User: The target is the YlbF family regulator from Flexistipes: MRREAFELKKEITIMEDFAEAEEIKGEIEELEKARNDFDAIYNKLSDEDKAWLNEQFFKWIELYSGNCGSGCGTCGASCG

The starting antibody Fv, with its heavy chain (HC) and light chain (LC) each numbered sequentially, is: VH: EVQLVESGGGLVQPGGSLRLSCAASGFTLIRHKTHWVRQAPGKGLEWVASISVYYGRISYADSVKGRFTISADTSKNTAYLQMNSLRAEDTAVYYCARGFTVGMSYWGQGTLVTVSS VL: DIQMTQSPSSLSASVGDRVTITCRASQSVSTDLAWYQQKPGKAPKLLIYSTYFLQSGVPSRFSGSRSGTDFTLTISSLQPEDFATYYCQQYYTSVYTFGQGTKVEIK

Modelled complex:
Amino acid sequence: MRREAFELKKEITIMEDFAEAEEIKGEIEELEKARNDFDAIYNKLSDEDKAWLNEQFFKWIELYSGNCGSGCGTCGASCG
Amino acid sequence: EVQLVESGGGLVQPGGSLRLSCAASGFTLIRHKTHWVRQAPGKGLEWVASISVYYGRISYADSVKGRFTISADTSKNTAYLQMNSLRAEDTAVYYCARGFTVGMSYWGQGTLVTVSS
Amino acid sequence: DIQMTQSPSSLSASVGDRVTITCRASQSVSTDLAWYQQKPGKAPKLLIYSTYFLQSGVPSRFSGSRSGTDFTLTISSLQPEDFATYYCQQYYTSVYTFGQGTKVEIK
């Protein structure tokens, strides 16, 4: 269940990013369903699995939100 | 190492202008929202303005619309807050912060703006 | 605009106590809710984002939960370094709003 929660949180994050880009905040029923499904899974996780999920998502979101995605070729550097 | 450094605070008279800077290092401003959040002495946090360069989006709190302008210079990796028509109620510590879908994860140290006769 | 109402405004507690702070949104913010800690003279520090997730370096005694538009920050066993002011914040809309703050003081 912990890997399913991680994959779902990543999908939610991508949908949130898309919703902001298209200015359709609060109008995506699929997003709210996915968030509710995540809540259900999350509430069944052990504390150990919640900690694992927290660590994995933190690593993923730092890459996704993208020092490496800036097009400058060096993670953590400002683009010049 | 992610850092945000505010500068440009000071004492200014009502009706005056001031420009704050937020120099970012350890990440590129383009891919993140940059926020200005202020805190009047002894008061809570108040969001002021945000910019997303990647999505071309700017937003302002109603209390500052028409008086404040947020901008960014991606070549300097720096965000700005141009504050015009300043009022006594704008007196606050001004923080810049970085956010994305994860809240405001990094904050600068703040710069004090005092608007007083 | 979405109003964020924190409860209580202040509380007194002893080291080791379980502390619960509540934040109610005036409308749905889904899970786009963060908690911040602020000590006097310091910038706020992100504790929790996306309702549940601890920021790096935040101790596991902090946790977040929600029921609809009611959000809760829990400190399972209060430590001396936890005496601070806590803010919730929604980032669901592009007009961000903070709760008014909850001051946690030594009893």

Advisor: All structures and binding outcomes here are computed predictions, not laboratory measurements.

User: What does HC F100Y + LC Y92M do?

Advisor: The pair is predicted to be tolerated, without gain, so the parent stays. HC F100 lies against target D17, I61, Y64 and S65. Tyrosine hydrogen-bonds to D17 but leaves the others as the pose shifts, while LC M92 trades contact with target G26 for a graze of K25. The new bond may offset the lost packing.

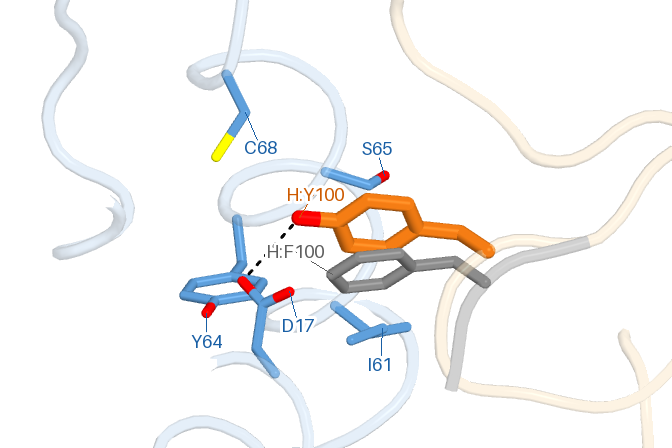
HC F100Y near target D17, I61, Y64 and S65, with the old side chain gray, the new one orange and target residues blue. Each close-up shows one of several predicted models, with close polar atoms joined by dashes; the text counts only contacts that most of the models share.

User: And HC H32I + LC D32N?

Advisor: This is predicted to improve binding and becomes the parent. LC D32 forms a salt bridge with target R35 but sits beside negatively charged E16. Neutral asparagine only brushes both, plausibly relieving repulsion. HC I32 gives up histidine's hydrogen bond to the target S65 backbone, while HC L29 gains contact with target N67. Neither mutation can be credited alone.

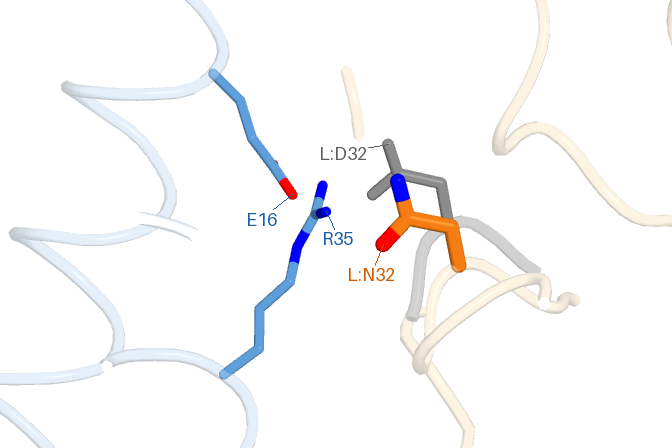
LC D32N beside target E16 and R35.

User: What about HC F100V + LC Y52F?

Advisor: The predicted effect is negative, and the parent stands. Of the target residues that HC F100 touches, the smaller valine keeps only S65. LC F52 still rests against target F38 and Y42, but lacks the hydroxyl that bonds to D39. Either loss could be responsible.

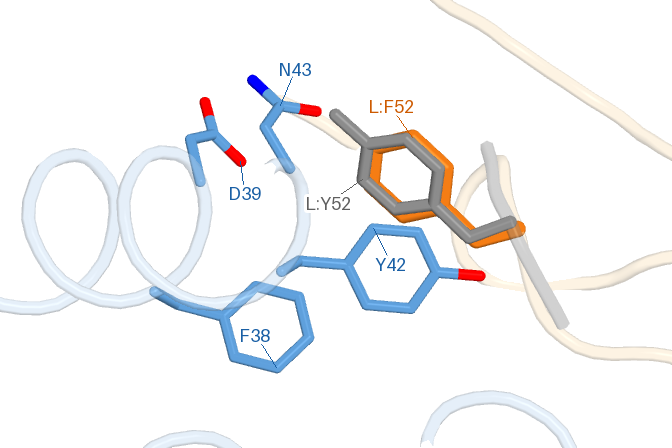
LC Y52F with target F38, D39, Y42 and N43.

User: How does LC Y49I + LC Y52I fare?

Advisor: It underperforms in silico and is dropped. At framework position LC 49, contact moves from target F57 to F58. LC I52 keeps target Y42 but loses F38 and the D39 hydrogen bond. Branched side chains may fit these aromatic surfaces less well than flat rings.

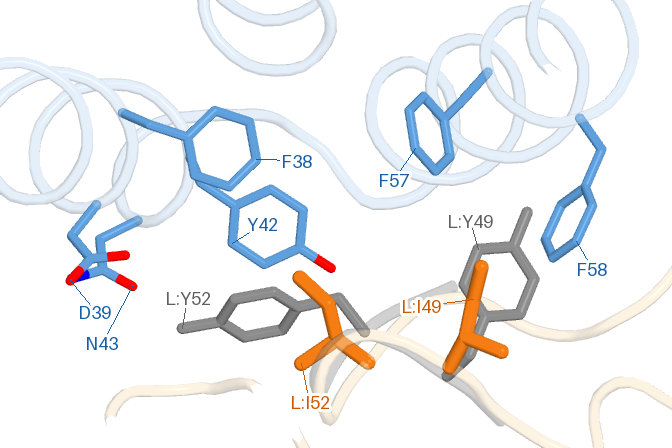
LC Y49I and LC Y52I near target F38, D39, Y42, F57 and F58.

User: What happens with HC T101L?

Advisor: It is predicted to be advantageous and is carried forward. In this HC CDR3 position, threonine hardly reaches target T13 and I61. Leucine settles against target D17, which HC F100 stops touching. The longer nonpolar side chain probably fills the space along the helix better.

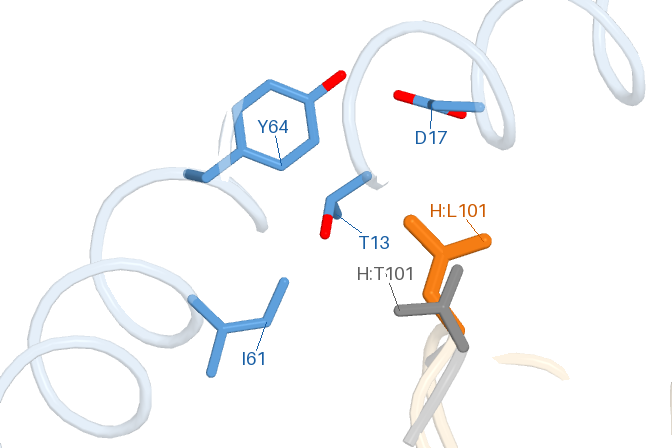
HC T101L among target T13, D17, I61 and Y64.

User: And HC L29S + LC Y92K?

Advisor: Predicted binding is about unchanged, so the parent remains. HC S29 replaces leucine's packing against target S65 and N67 with a hydrogen bond to the S65 backbone. LC Y92 only skims target R35, whereas lysine forms a salt bridge with E27 but brings positive charge near R35. These trades may cancel.

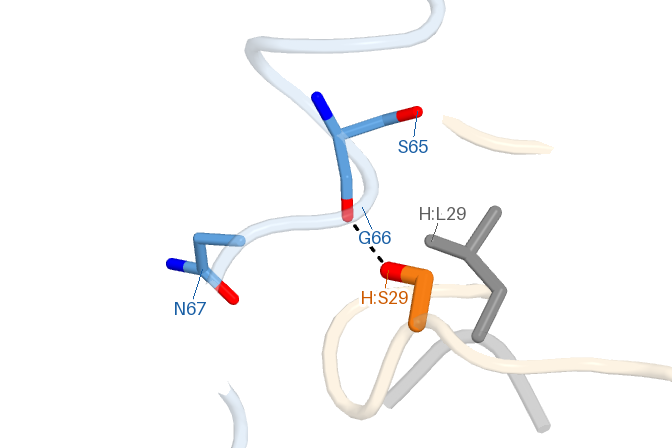
HC L29S beside target S65, G66 and N67.

User: What does HC Y55M + LC Y52M do?

Advisor: By the model, this variant is far less likely to bind, and it is discarded. The methionines keep some packing, but HC 55 loses its hydrogen bond to target D17, and LC 52 loses both its bond to target D39 and its contact with F38. Greasy bulk seems a poor substitute for hydroxyls facing these aspartates.

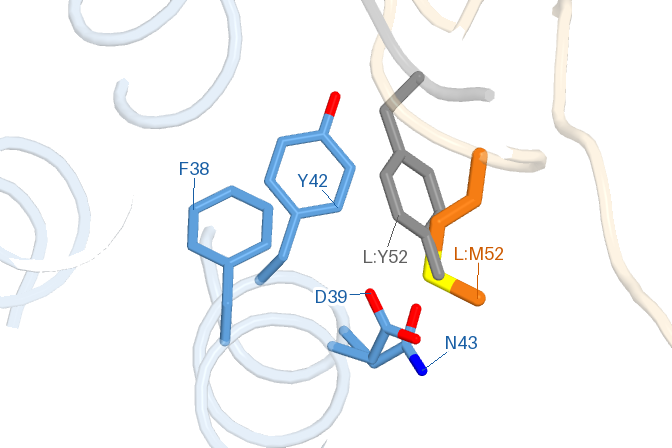
LC Y52M with target F38, D39, Y42 and N43.

User: How about HC L29N + HC S52R?

Advisor: The pair outperforms the parent in silico and replaces it. HC S52 makes no lasting contact, whereas arginine reaches target D17 and E20 and forms salt bridges with both. HC N29 keeps target S65 but releases N67, and LC N32 gains a hydrogen bond to target E16. Positive charge at this acidic patch is a plausible cause, though the arginine is not tested alone.

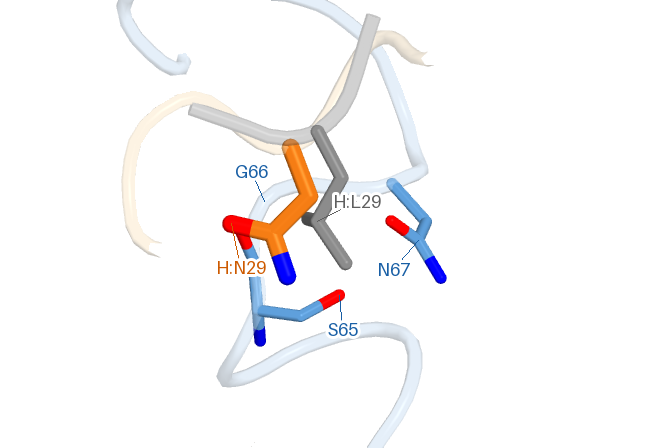
HC L29N near target S65, G66 and N67.

User: What about HC T28I + LC F53D?

Advisor: This is predicted to be severely damaging and is rejected. The model cannot place the antibody reliably, so the new contacts are unknown. In the parent, HC T28 just grazes target G66 and N67, while LC F53 nestles among target K9, F38, L53, N54 and F57. Putting a charge into that largely hydrophobic site is the likelier culprit.

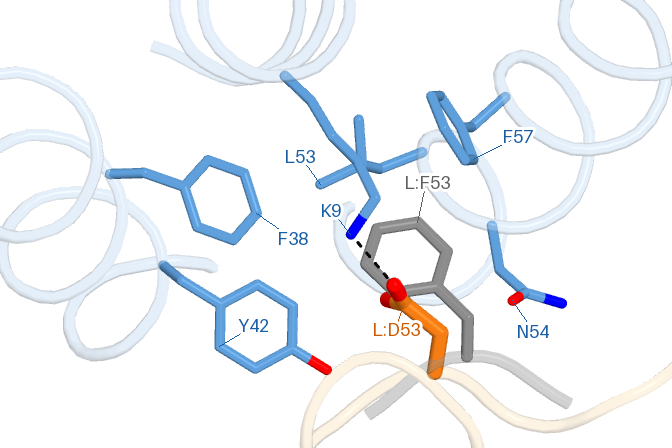
LC F53D with target K9, F38, Y42, L53, N54 and F57.

User: And HC Y55F alone?

Advisor: It is predicted to impair binding, so tyrosine stays. Phenylalanine still touches target A21 but loses both the hydrogen bond and the packing with D17. Since only the hydroxyl is removed, that polar group appears to matter.

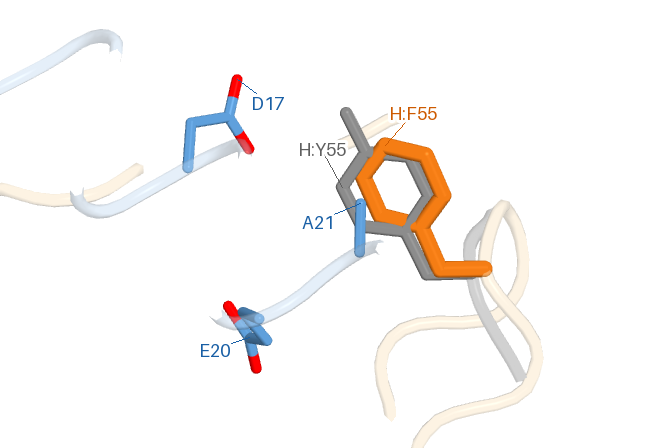
HC Y55F near target D17, E20 and A21.

User: What does LC Y49W do?

Advisor: The predicted effect is strongly negative, and the parent is kept. Tryptophan retains tyrosine's contact with target F57 and adds F58, so the contacts do not explain the drop. The larger ring may be hard to accommodate.

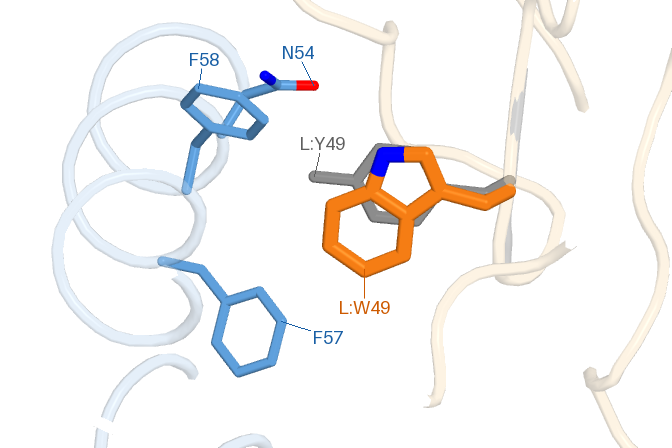
LC Y49W beside target N54, F57 and F58.

User: How does LC S50Q fare?

Advisor: The model makes it less likely to bind, so serine stays. Glutamine preserves the hydrogen bond to target K9 and adds packing there, but HC Y55 loses its hold on target D17. The longer side chain may nudge the antibody out of position.

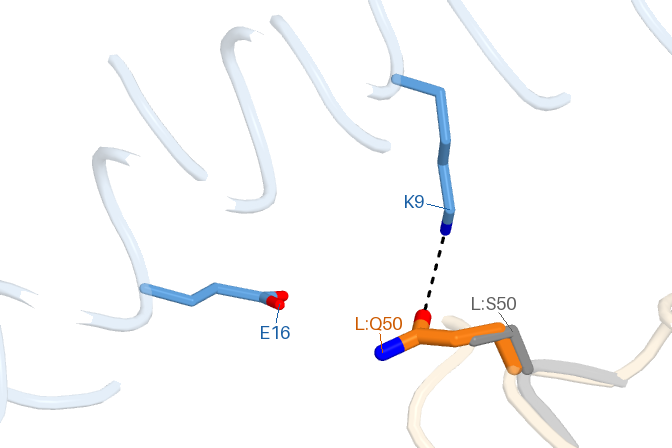
LC S50Q near target K9 and E16.

User: And HC F100G + HC V102I?

Advisor: The pair underperforms badly in silico and is set aside. Glycine abandons the ring's contacts with target I61, Y64 and S65, and may loosen the loop. HC V102 rests against target F57, whereas isoleucine only brushes F57 and I61. Both mutations lose packing, so either could contribute.

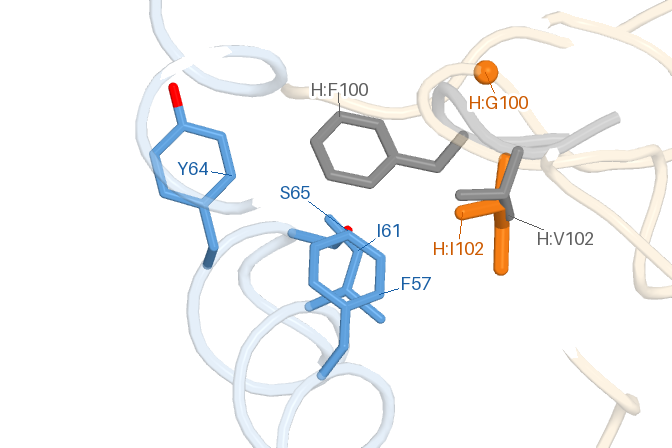
HC F100G and HC V102I with target F57, I61, Y64 and S65.

User: What happens with HC Y55R?

Advisor: It is predicted to be tolerated, with no advantage, and the parent holds. Arginine loses target D17, keeps A21 and forms a salt bridge with E22. That may repay the missing hydrogen bond, suggesting this position needs a polar link to an acidic residue, which phenylalanine and methionine cannot supply.

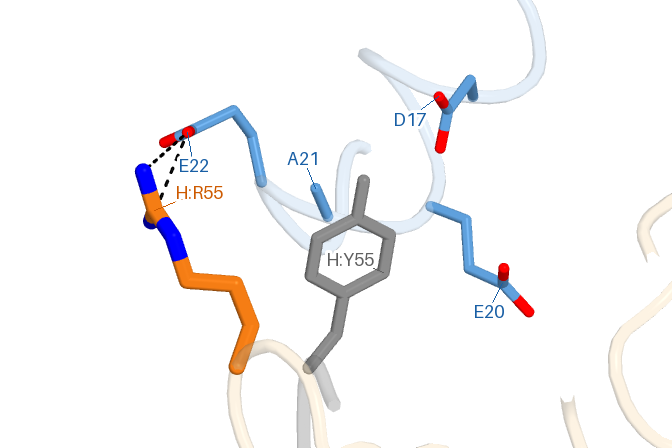
HC Y55R near target D17, E20, A21 and E22.

User: What about LC N32P + LC F53R?

Advisor: This is predicted to impair binding greatly and is not adopted. No dependable complex emerges, so any explanation is inference. Proline cannot make the hydrogen bond from LC N32 to target E16, and arginine would put charge into the hydrophobic site of LC F53, next to positive target K9.

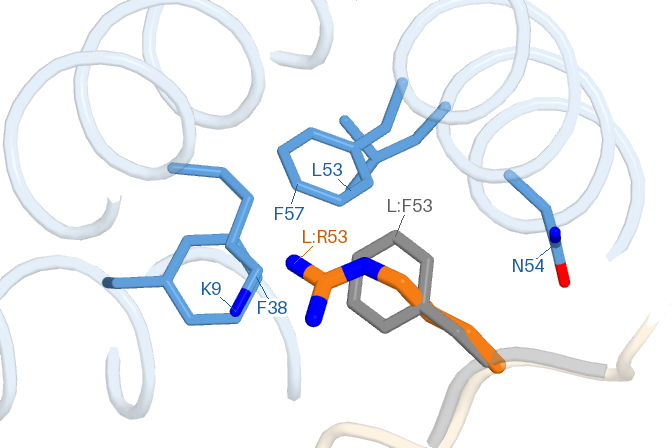
LC F53R laid onto the parent's pose, among target K9, F38, L53, N54 and F57.

User: Which design is best overall, and what does this target want?

Advisor: The best carries HC L29N + HC H32I + HC S52R + HC T101L + LC D32N, and is predicted to bind far better than the start, with a confidently modelled interface: VH: EVQLVESGGGLVQPGGSLRLSCAASGFTNIRIKTHWVRQAPGKGLEWVASIRVYYGRISYADSVKGRFTISADTSKNTAYLQMNSLRAEDTAVYYCARGFLVGMSYWGQGTLVTVSS VL: DIQMTQSPSSLSASVGDRVTITCRASQSVSTNLAWYQQKPGKAPKLLIYSTYFLQSGVPSRFSGSRSGTDFTLTISSLQPEDFATYYCQQYYTSVYTFGQGTKVEIK

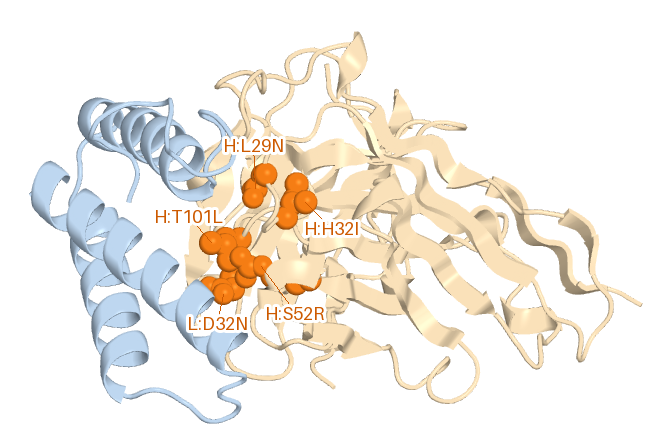
The final complex, with the target pale blue, the binder pale orange and side chains that differ from the start as orange spheres.

The predictions favor positive and hydrogen-bonding side chains facing the target's acidic stretch from D17 to E23. HC R31, K33, R52 and R57 supply salt bridges, and HC 55 suits tyrosine or arginine. Beside target E16, neutral asparagine appears preferable to aspartate at LC 32.

On the target's hydrophobic surface, they favor well-fitted rings: LC F53 among target F38, L53 and F57, LC Y49 against target F57, and LC Y52 against target F38 and Y42 with its hydroxyl on D39. An aromatic at HC 100 and leucine at HC 101 suit the region around target T13, I61 and Y64. HC 29 and LC 92 seem more permissive.

The predictions argue against enlarging LC Y49 or LC S50 and against removing the polar group at HC 55. On the evidence of paired mutations, they also disfavor charge at LC 53, shrinking HC F100 and losing the hydroxyl of LC Y52.